A tryptophan on a β-strand is the landmark of this site on the C-lysozyme inhibitor from Alcaligenaceae. The starting design, a 67-residue minibinder, pairs its own strand with that one and lays a helix alongside.

Target sequence: MNKAFQISILALSTLLTAPATAAEIDGKNITEAAGADNALAAEFQRIMKPITPDAPWVESFGVTTTPEIEAVGGKVYDVYRGCKPNDCPTEVYVLLYDRENNKFVSGAFIRSQFKDLTLTESAITWLGDTNTVRAGAIGKHLY

Starting binder: MKKKYSKEQRKKALEETLEENGIKFPVYDGDTGEPLDADSELYFEAAFGFVLKGNEEIKEDFLKKLQ

Computed backbone of the complex, before any changes:
């Protein structure tokens, strides 16, 4: 296959034309992504600003998972989730990251109360520029 | 999203479901800190995504009230 070398070069060239920050965050949880991408880290602090005074654990991202990819309204987002260390069921965030524009566009912070393992209150704060389409996508990633 | 139901129908079904299950469900705008109106679309998206999808029994009760 005489084209295998040239195909690899062309594929490498197209990979190198992708934004460097996008390539640096692929497959990383939000803690790792923020370490690799200062713009992502700054955007996280910005969108979580309403939450931080009452839930300072978010500044260290909490317990996180590998992000999922969500297509919403013709646009693709990384979906980052994190929860309160040692108390994960009670405080959770879900955020949509637009890697093309380096912005956390929308999110939610959920604070829940339980009595005898039964949900008695759930307080939701919508974050950033959240419309109904993105809100629906955020809701899919609670469970 | 299919809009088979009026805002009044969804609000009534949701309020009855939350009351029957003893659940308080405040929803806020993060930029203003103000509570959202119970018949706003973002309130319904929060309720559907965070409360109802997380508990199938409560979700079934809600859906039955929409009939």
């Amino acid at each position: 296959m005489n084209k295998a070398f040239q195909i690899s070069i062309l594929a490498l060239s197209t990979l190198l034309t992708a934004p460097a920050t996008a390539a640096e965050i692929d497959g990383k949880n939000i803690t790792e992504a923020a370490g690799a991408d200062n713009a992502l880290a700054a955007e996280f602090q910005r969108i979580m600003k309403p939450i931080t005074p009452d839930a300072p654990w978010v500044e260290s991202f909490g317990v996180t998972t590998t992000p999922e990819i969500e297509a919403v309204g013709g646009k693709v987002y990384d979906v980052y989730r994190g929860c309160k260390p040692n108390d994960c069921p009670t405080e959770v965030y879900v955020l949509l990251y637009d890697r093309e524009n380096n912005k956390f566009v929308s999110g939610a912070f959920i604070r829940s109360q339980f009595k005898d393992l039964t949900l008695t209150e759930s307080a939701i704060t919508w974050l950033g520029d959240t419309n109904t389409v993105r809100a629906g996508a955020i809701g899919k990633h609670l469970y | 999203m299919k809009k088979k139901y009026s805002k009044e129908q969804r609000k009534k079904a949701l309020e009855e479901t939350l009351e029957e299950n003893g659940i308080k469900f405040p929803v806020y705008d993060g930029d203003t800190g103000e509570p959202l109106d119970a018949d706003s679309e973002l309130y319904f998206e929060a309720a559907f995504g965070f409360v109802l999808k997380g508990n199938e029994e409560i979700k079934e009760d809600f859906l039955k009230k929409l009939q």

All structures and effects here come from computed predictions, not measurements. Each mutant is made from and compared with the best design so far, called the parent. Changes are always in the binder, and residues numbered above 100 are the target's.

## Mutant 1

Is serine in place of Pro26 likely to harm binding? No, it is predicted to help, and Ser26 is kept.

This strand position retains its backbone hydrogen bond to the target's Ile124 and adds one to Ser122, though it stops touching Glu121. Proline lacks a backbone NH, so replacing it probably improves the strand pairing.

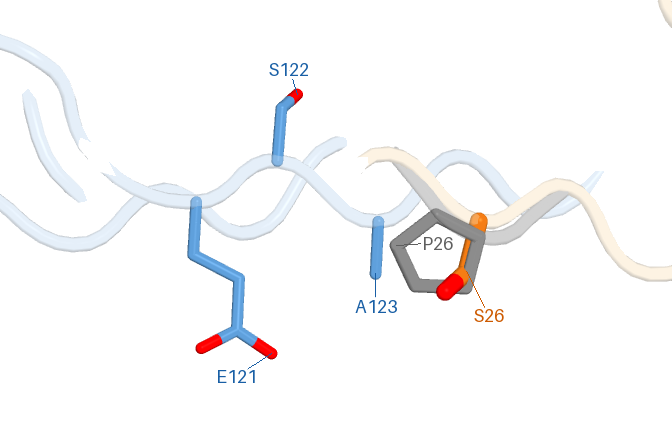
Serine (orange) in place of Pro26 (gray), with target Glu121, Ser122 and Ala123 (blue). These views use one predicted model apiece and draw its polar contacts as dashes; the text follows the consensus of the predictions, so the two can differ.

## Mutant 2

Do serine in place of Asp31 and isoleucine in place of Leu42 help, hurt or do neither? They are predicted to hurt.

Ile42, on the helix, still meets the target's Trp126, but both it and Glu45 lose Thr132. Loop position 31 gives up a faint contact with Gly128. Isoleucine's branching near the backbone may fit poorly, though either change could be responsible.

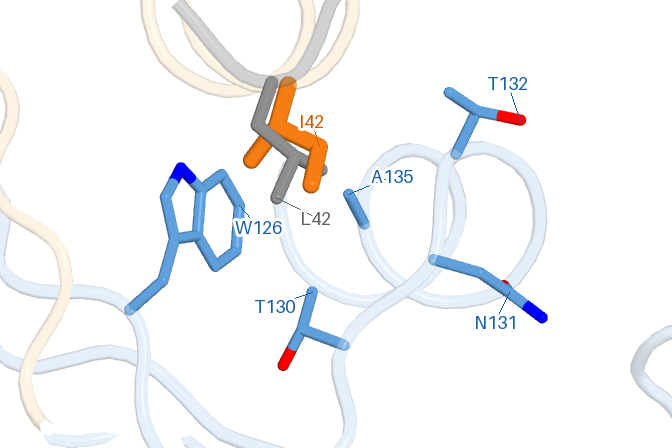
Isoleucine in place of Leu42, with target Trp126, Asn131 and Thr132.

## Mutant 3

Is binding better with isoleucine in place of Leu42 and aspartate in place of Glu45? No, it is predicted to be worse.

Ile42 loses its backbone hydrogen bond to the target's Trp126 and its packing against Asn131 and Thr132. The shorter Asp45 trades Thr132 for Gly136, so the helix's reduced hold on Thr132 may matter.

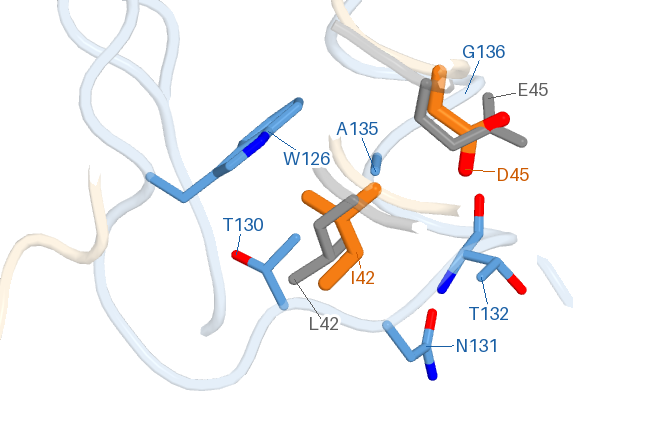
Isoleucine in place of Leu42 and aspartate in place of Glu45, with target Trp126, Thr132 and Gly136.

## Mutant 4

With serine in place of Gly22, phenylalanine in place of both Leu42 and Gly54, and leucine in place of Asn55, predicted binding falls: true or false? True.

Phe42 adds the target's Thr130, Phe54 rests against Tyr143 and Leu55 against Leu119, while position 22 still only grazes Thr120. These added contacts do not explain the decline.

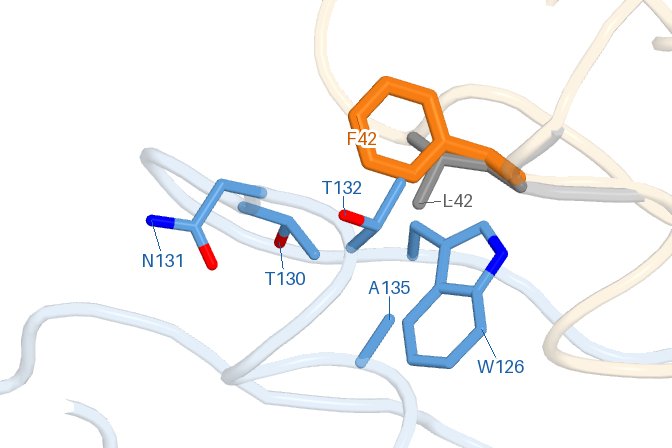
Phenylalanine in place of Leu42, with target Trp126, Thr130 and Thr132.

## Mutant 5

Is alanine in place of Gly49 likely to be harmful? No, it is likely beneficial, and Ala49 joins the parent.

Glycine here only brushes the target's Tyr143, whereas alanine's methyl group sits against Gly139. It probably fills space left by that glycine, and may also steady the binder's helix.

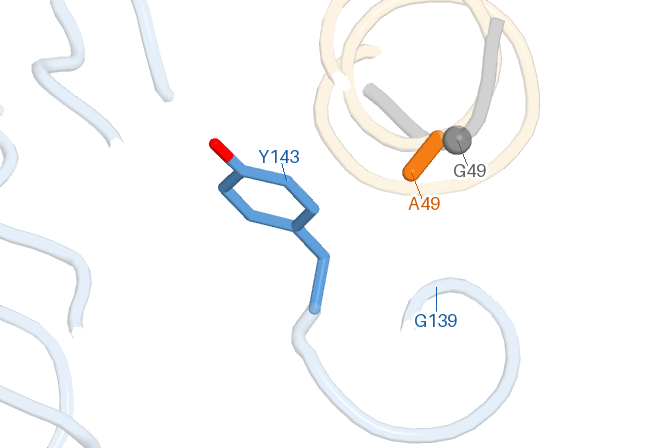
Alanine in place of Gly49, with target Gly139 and Tyr143.

## Mutant 6

How does serine in place of Asp29 rate: helpful, harmful or neutral? Neutral, by prediction, so the parent stands.

Both residues merely skim the target's Thr125 and Trp126, suggesting that the charge at this end of the strand matters little.

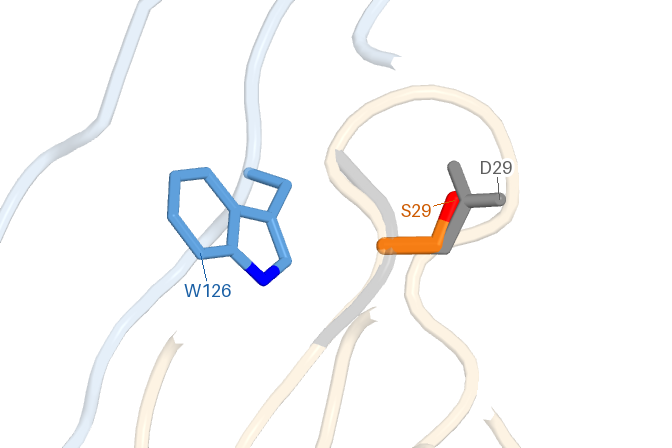
Serine in place of Asp29, with target Trp126.

## Mutant 7

Does predicted binding improve with tyrosine in place of Ala49 and histidine in place of Phe50? No, it is about the same, and neither is kept.

Tyr49 extends to the target's Gly136. His50 leaves Leu119 and Tyr143 for Ile110 and Ile124, and hydrogen-bonds to Ser112 and Ser122. New polar bonds may simply offset lost hydrophobic packing.

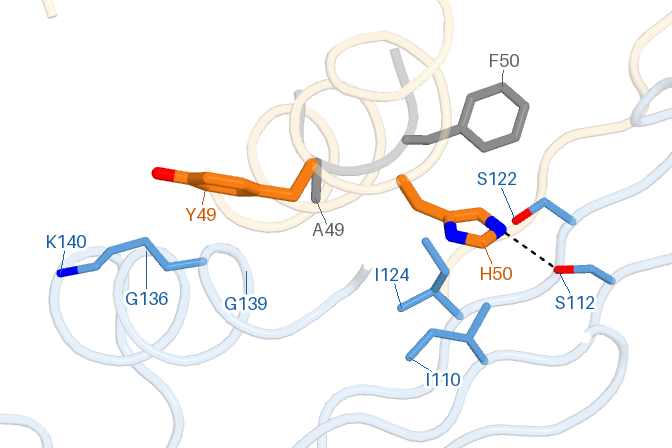
Histidine in place of Phe50 and tyrosine in place of Ala49, with target Ser112, Ser122 and Gly139.

## Mutant 8

Is it true that predicted binding weakens with phenylalanine in place of Lys24, glycine in place of Asp29, glutamate in place of Leu36 and serine in place of Gly54? Yes, it weakens.

Phe24 adds a backbone bond to the target's Thr120, and Ser54 settles against Tyr143. Positions 29 and 36 lose only marginal contacts, with Thr125 and Trp126 respectively. The contacts offer no clear cause.

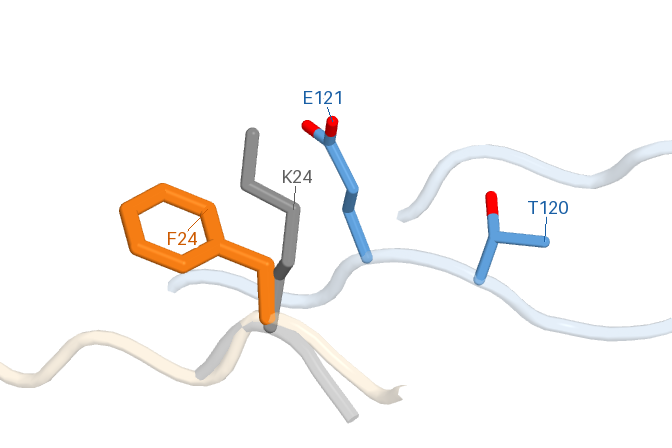
Phenylalanine in place of Lys24, with target Thr120 and Glu121.

## Mutant 9

Are leucine in place of Phe50 and serine in place of Gly54 likely to do harm? No, they are predicted to help, and both are carried forward.

Leu50 keeps the target's Leu119 and Tyr143 but releases Ser122, while Ser54 turns a glancing contact with Tyr143 into packing. A compact hydrophobic residue may suit this patch, but neither change is tested alone.

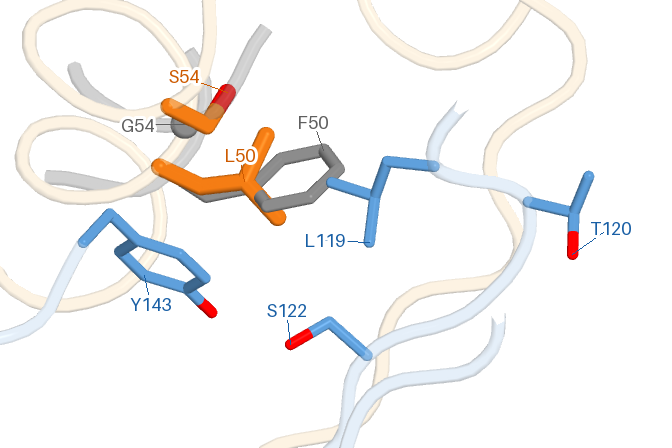
Leucine in place of Phe50 and serine in place of Gly54, with target Leu119, Ser122 and Tyr143.

## Mutant 10

Does tryptophan in place of Glu45 help, hurt or make no difference? It is predicted to hurt.

The ring keeps the target's Thr132 and Ala135 and adds Gly136, but the binder's Leu42 loses Thr132. The extra bulk may disturb that neighbour.

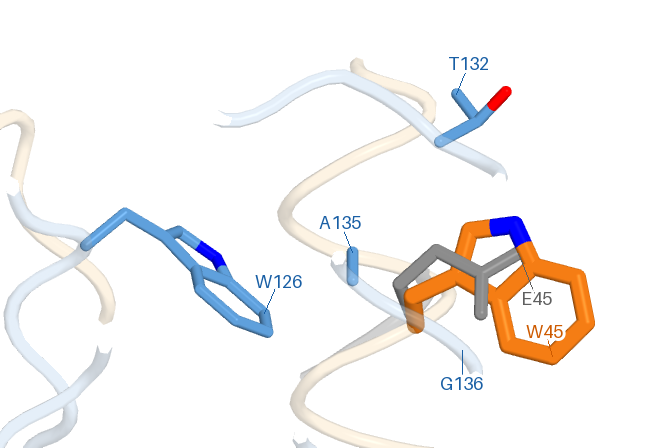
Tryptophan in place of Glu45, with target Thr132, Ala135 and Gly136.

## Mutant 11

Is binding better after isoleucine in place of Ser26 and tyrosine in place of Ala49? No, the prediction is worse.

Ile26 preserves the backbone bonds but loses the target's Ala123. Tyr49 gains Gly136 and Lys140 and drops Tyr143, while the binder's Lys53 loses Lys140 and Glu45 loses Thr132. Tyr49 appeared earlier without a net cost, so it cannot simply take the blame.

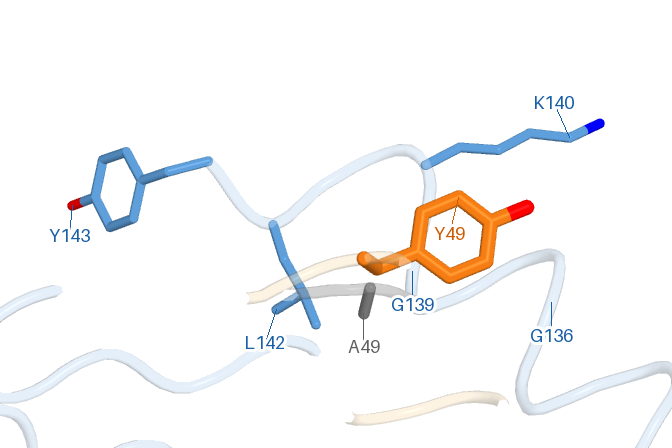
Tyrosine in place of Ala49, with target Gly136, Gly139 and Lys140.

## Mutant 12

With tryptophan in place of both Phe25 and Leu42, phenylalanine in place of Asp31 and arginine in place of Ser54, the binder is expected to hold less well: true or false? True, and by a wide margin.

Trp25 keeps the same partners, and Phe31 finds none. Trp42 loses the target's Thr132 and the backbone bond to Trp126, while Arg54 leaves Tyr143 for Phe114 and Leu119. Unchanged helix residues lose contacts too, suggesting that the combined bulk displaces the helix.

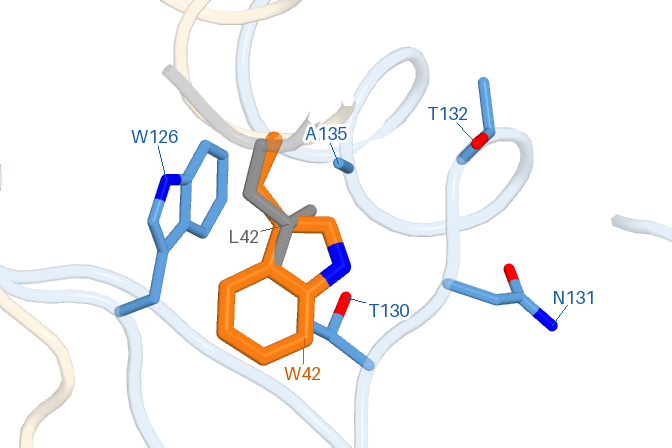
Tryptophan in place of Leu42, with target Trp126, Thr130 and Asn131.

## Mutant 13

Is harm likely from leucine in place of Phe25, asparagine in place of Asp31, valine in place of Leu52 and tyrosine in place of Lys53? No, a benefit is predicted, and all four enter the parent.

Asn31 hydrogen-bonds to the backbone of the target's Gly128. Tyr53 trades Tyr143 for Gly139 and removes a positive charge beside Lys140; either this or the new bond could help. Leu25 keeps Ser122 and Ile124, Val52 makes no lasting contact, and Leu42 loses Thr132.

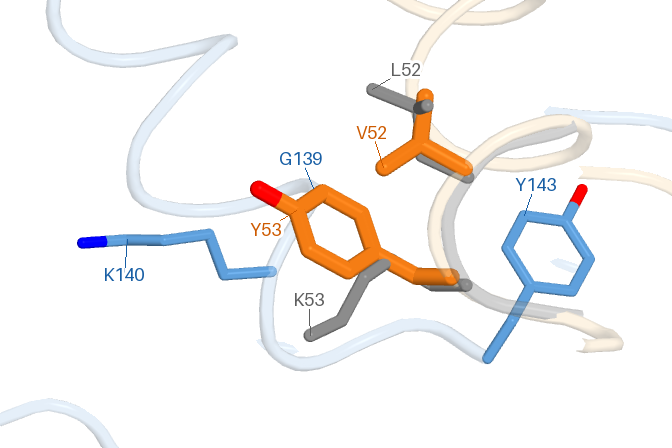
Tyrosine in place of Lys53 and valine in place of Leu52, with target Gly139, Lys140 and Tyr143.

## Mutant 14

Is aspartate in place of Glu41 helpful, harmful or neutral? It is predicted to be neutral and is not kept.

Either acidic side chain on the helix reaches the target's Thr132, so length seems unimportant.

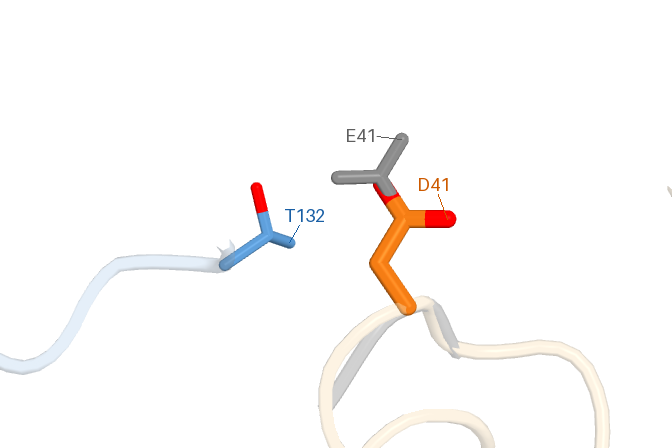
Aspartate in place of Glu41, with target Thr132.

## Mutant 15

In this parent, is binding better with tryptophan in place of Glu45? No, predicted binding is essentially unchanged, and Glu45 stays.

The ring again adds the target's Gly136. This time Leu42 has no Thr132 contact to lose, which may be why the earlier penalty disappears.

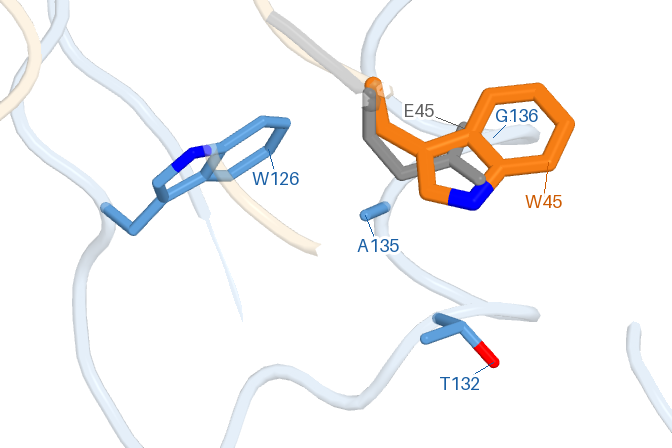
Tryptophan in place of Glu45, with target Thr132, Ala135 and Gly136.

## Mutant 16

Is it true that predicted binding drops with histidine in place of Tyr28, tyrosine in place of Asp29, tryptophan in place of Gly30 and leucine in place of Tyr53? Yes, steeply.

Trp30 reaches the target's Pro50, Leu127 and Gly128, bonding to the last, but Asn31 loses its own bond there. His28 gives up Thr125, Leu53 gives up Gly139, and Tyr29 hardly engages. Replacing the flexible glycine may strain the loop, though no change is isolated.

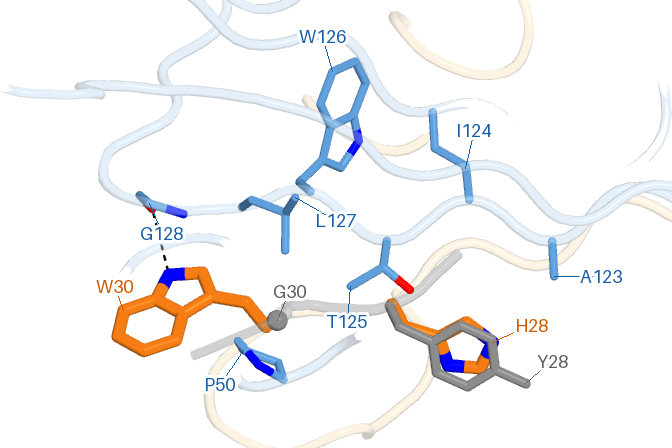
Tryptophan in place of Gly30 and histidine in place of Tyr28, with target Pro50, Thr125 and Gly128.

## Mutant 17

Is glutamate in place of Gln9 likely to be harmful? No, it is likely neutral, and the parent stays.

Position 9, in the binder's first helix, has no lasting target contact either way.

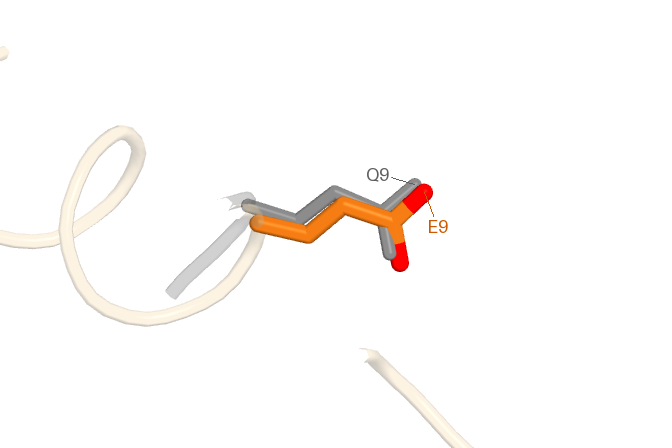
Glutamate in place of Gln9, with no target residue near enough to draw.

## Mutant 18

Do threonine in place of Ile23, valine in place of Leu25, isoleucine in place of Leu42 and glycine in place of Ala49 help, hurt or do neither? They are predicted to hurt badly.

Thr23 slackens against the target's Leu119, Val25 against Ser122 and Ile124, and Gly49 loses Gly139. Ile42 gains Asn131 and Thr132, but that apparently cannot make up for the shrunken hydrophobic side chains.

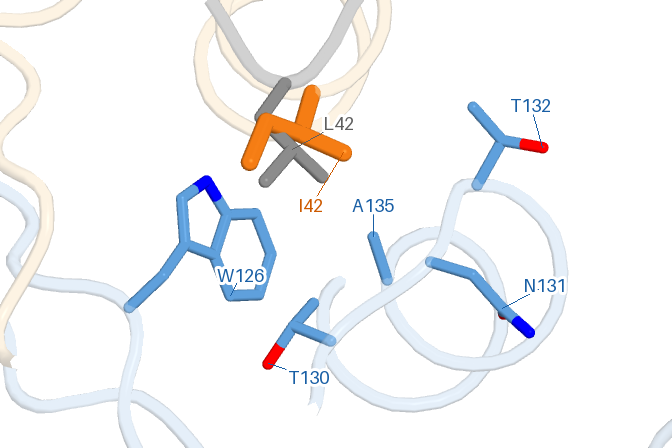
Isoleucine in place of Leu42, with target Trp126, Asn131 and Thr132.

## Mutant 19

Is binding better with isoleucine in place of Leu63? No, it is predicted to stay about level, and Leu63 remains.

Neither side chain, in the binder's third helix, makes steady contact with the target.

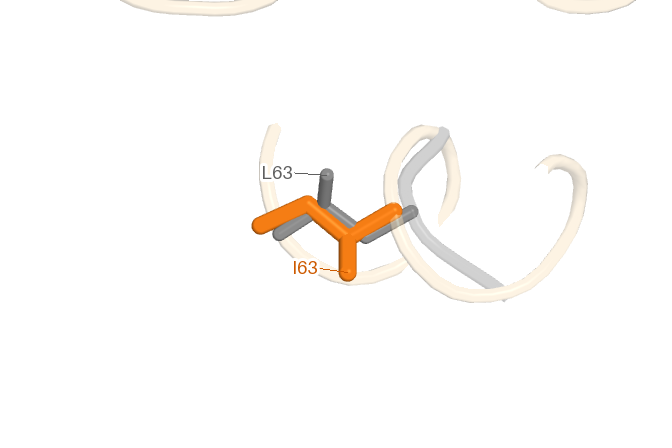
Isoleucine in place of Leu63, with no target residue near enough to draw.

## What the target wants

The best design is mutant 13, with a confidently modelled interface and predicted binding far better than the start. It carries Leu25, Ser26, Asn31, Ala49, Leu50, Val52, Tyr53 and Ser54.

Final binder: MKKKYSKEQRKKALEETLEENGIKLSVYDGNTGEPLDADSELYFEAAFALVVYSNEEIKEDFLKKLQ

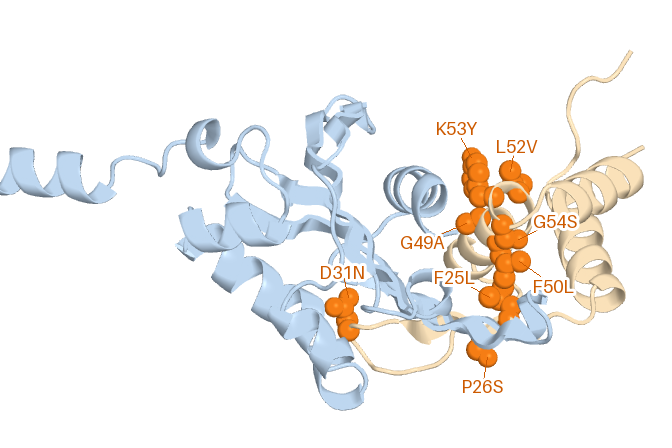
The final complex, with the target pale blue, the binder pale orange and side chains that differ from the start as orange spheres.

The predictions favor backbone pairing of binder positions 24, 26, 28 and 30 with the target's Thr120 to Trp126, with serine rather than proline at 26. On the helix, they favor alanine at 49 against Gly139.

Other preferences rest on combined changes and are less certain. They include isoleucine at 23 and leucine at 25 and 50, covering the target's Leu119, Ile124 and Tyr143, and leucine at 42 against Trp126. Asparagine at 31 bonds to Gly128, tyrosine at 53 lies over Gly139 and Lys140, and a small serine at 54 meets Tyr143.

The predictions argue against shrinking the hydrophobic side chains at 23, 25 and 49 together, and against assuming that bulk helps. Large rings at 30, 45 and 49 add contacts without appearing in any improved mutant, and every mutant that replaces Leu42 fares worse.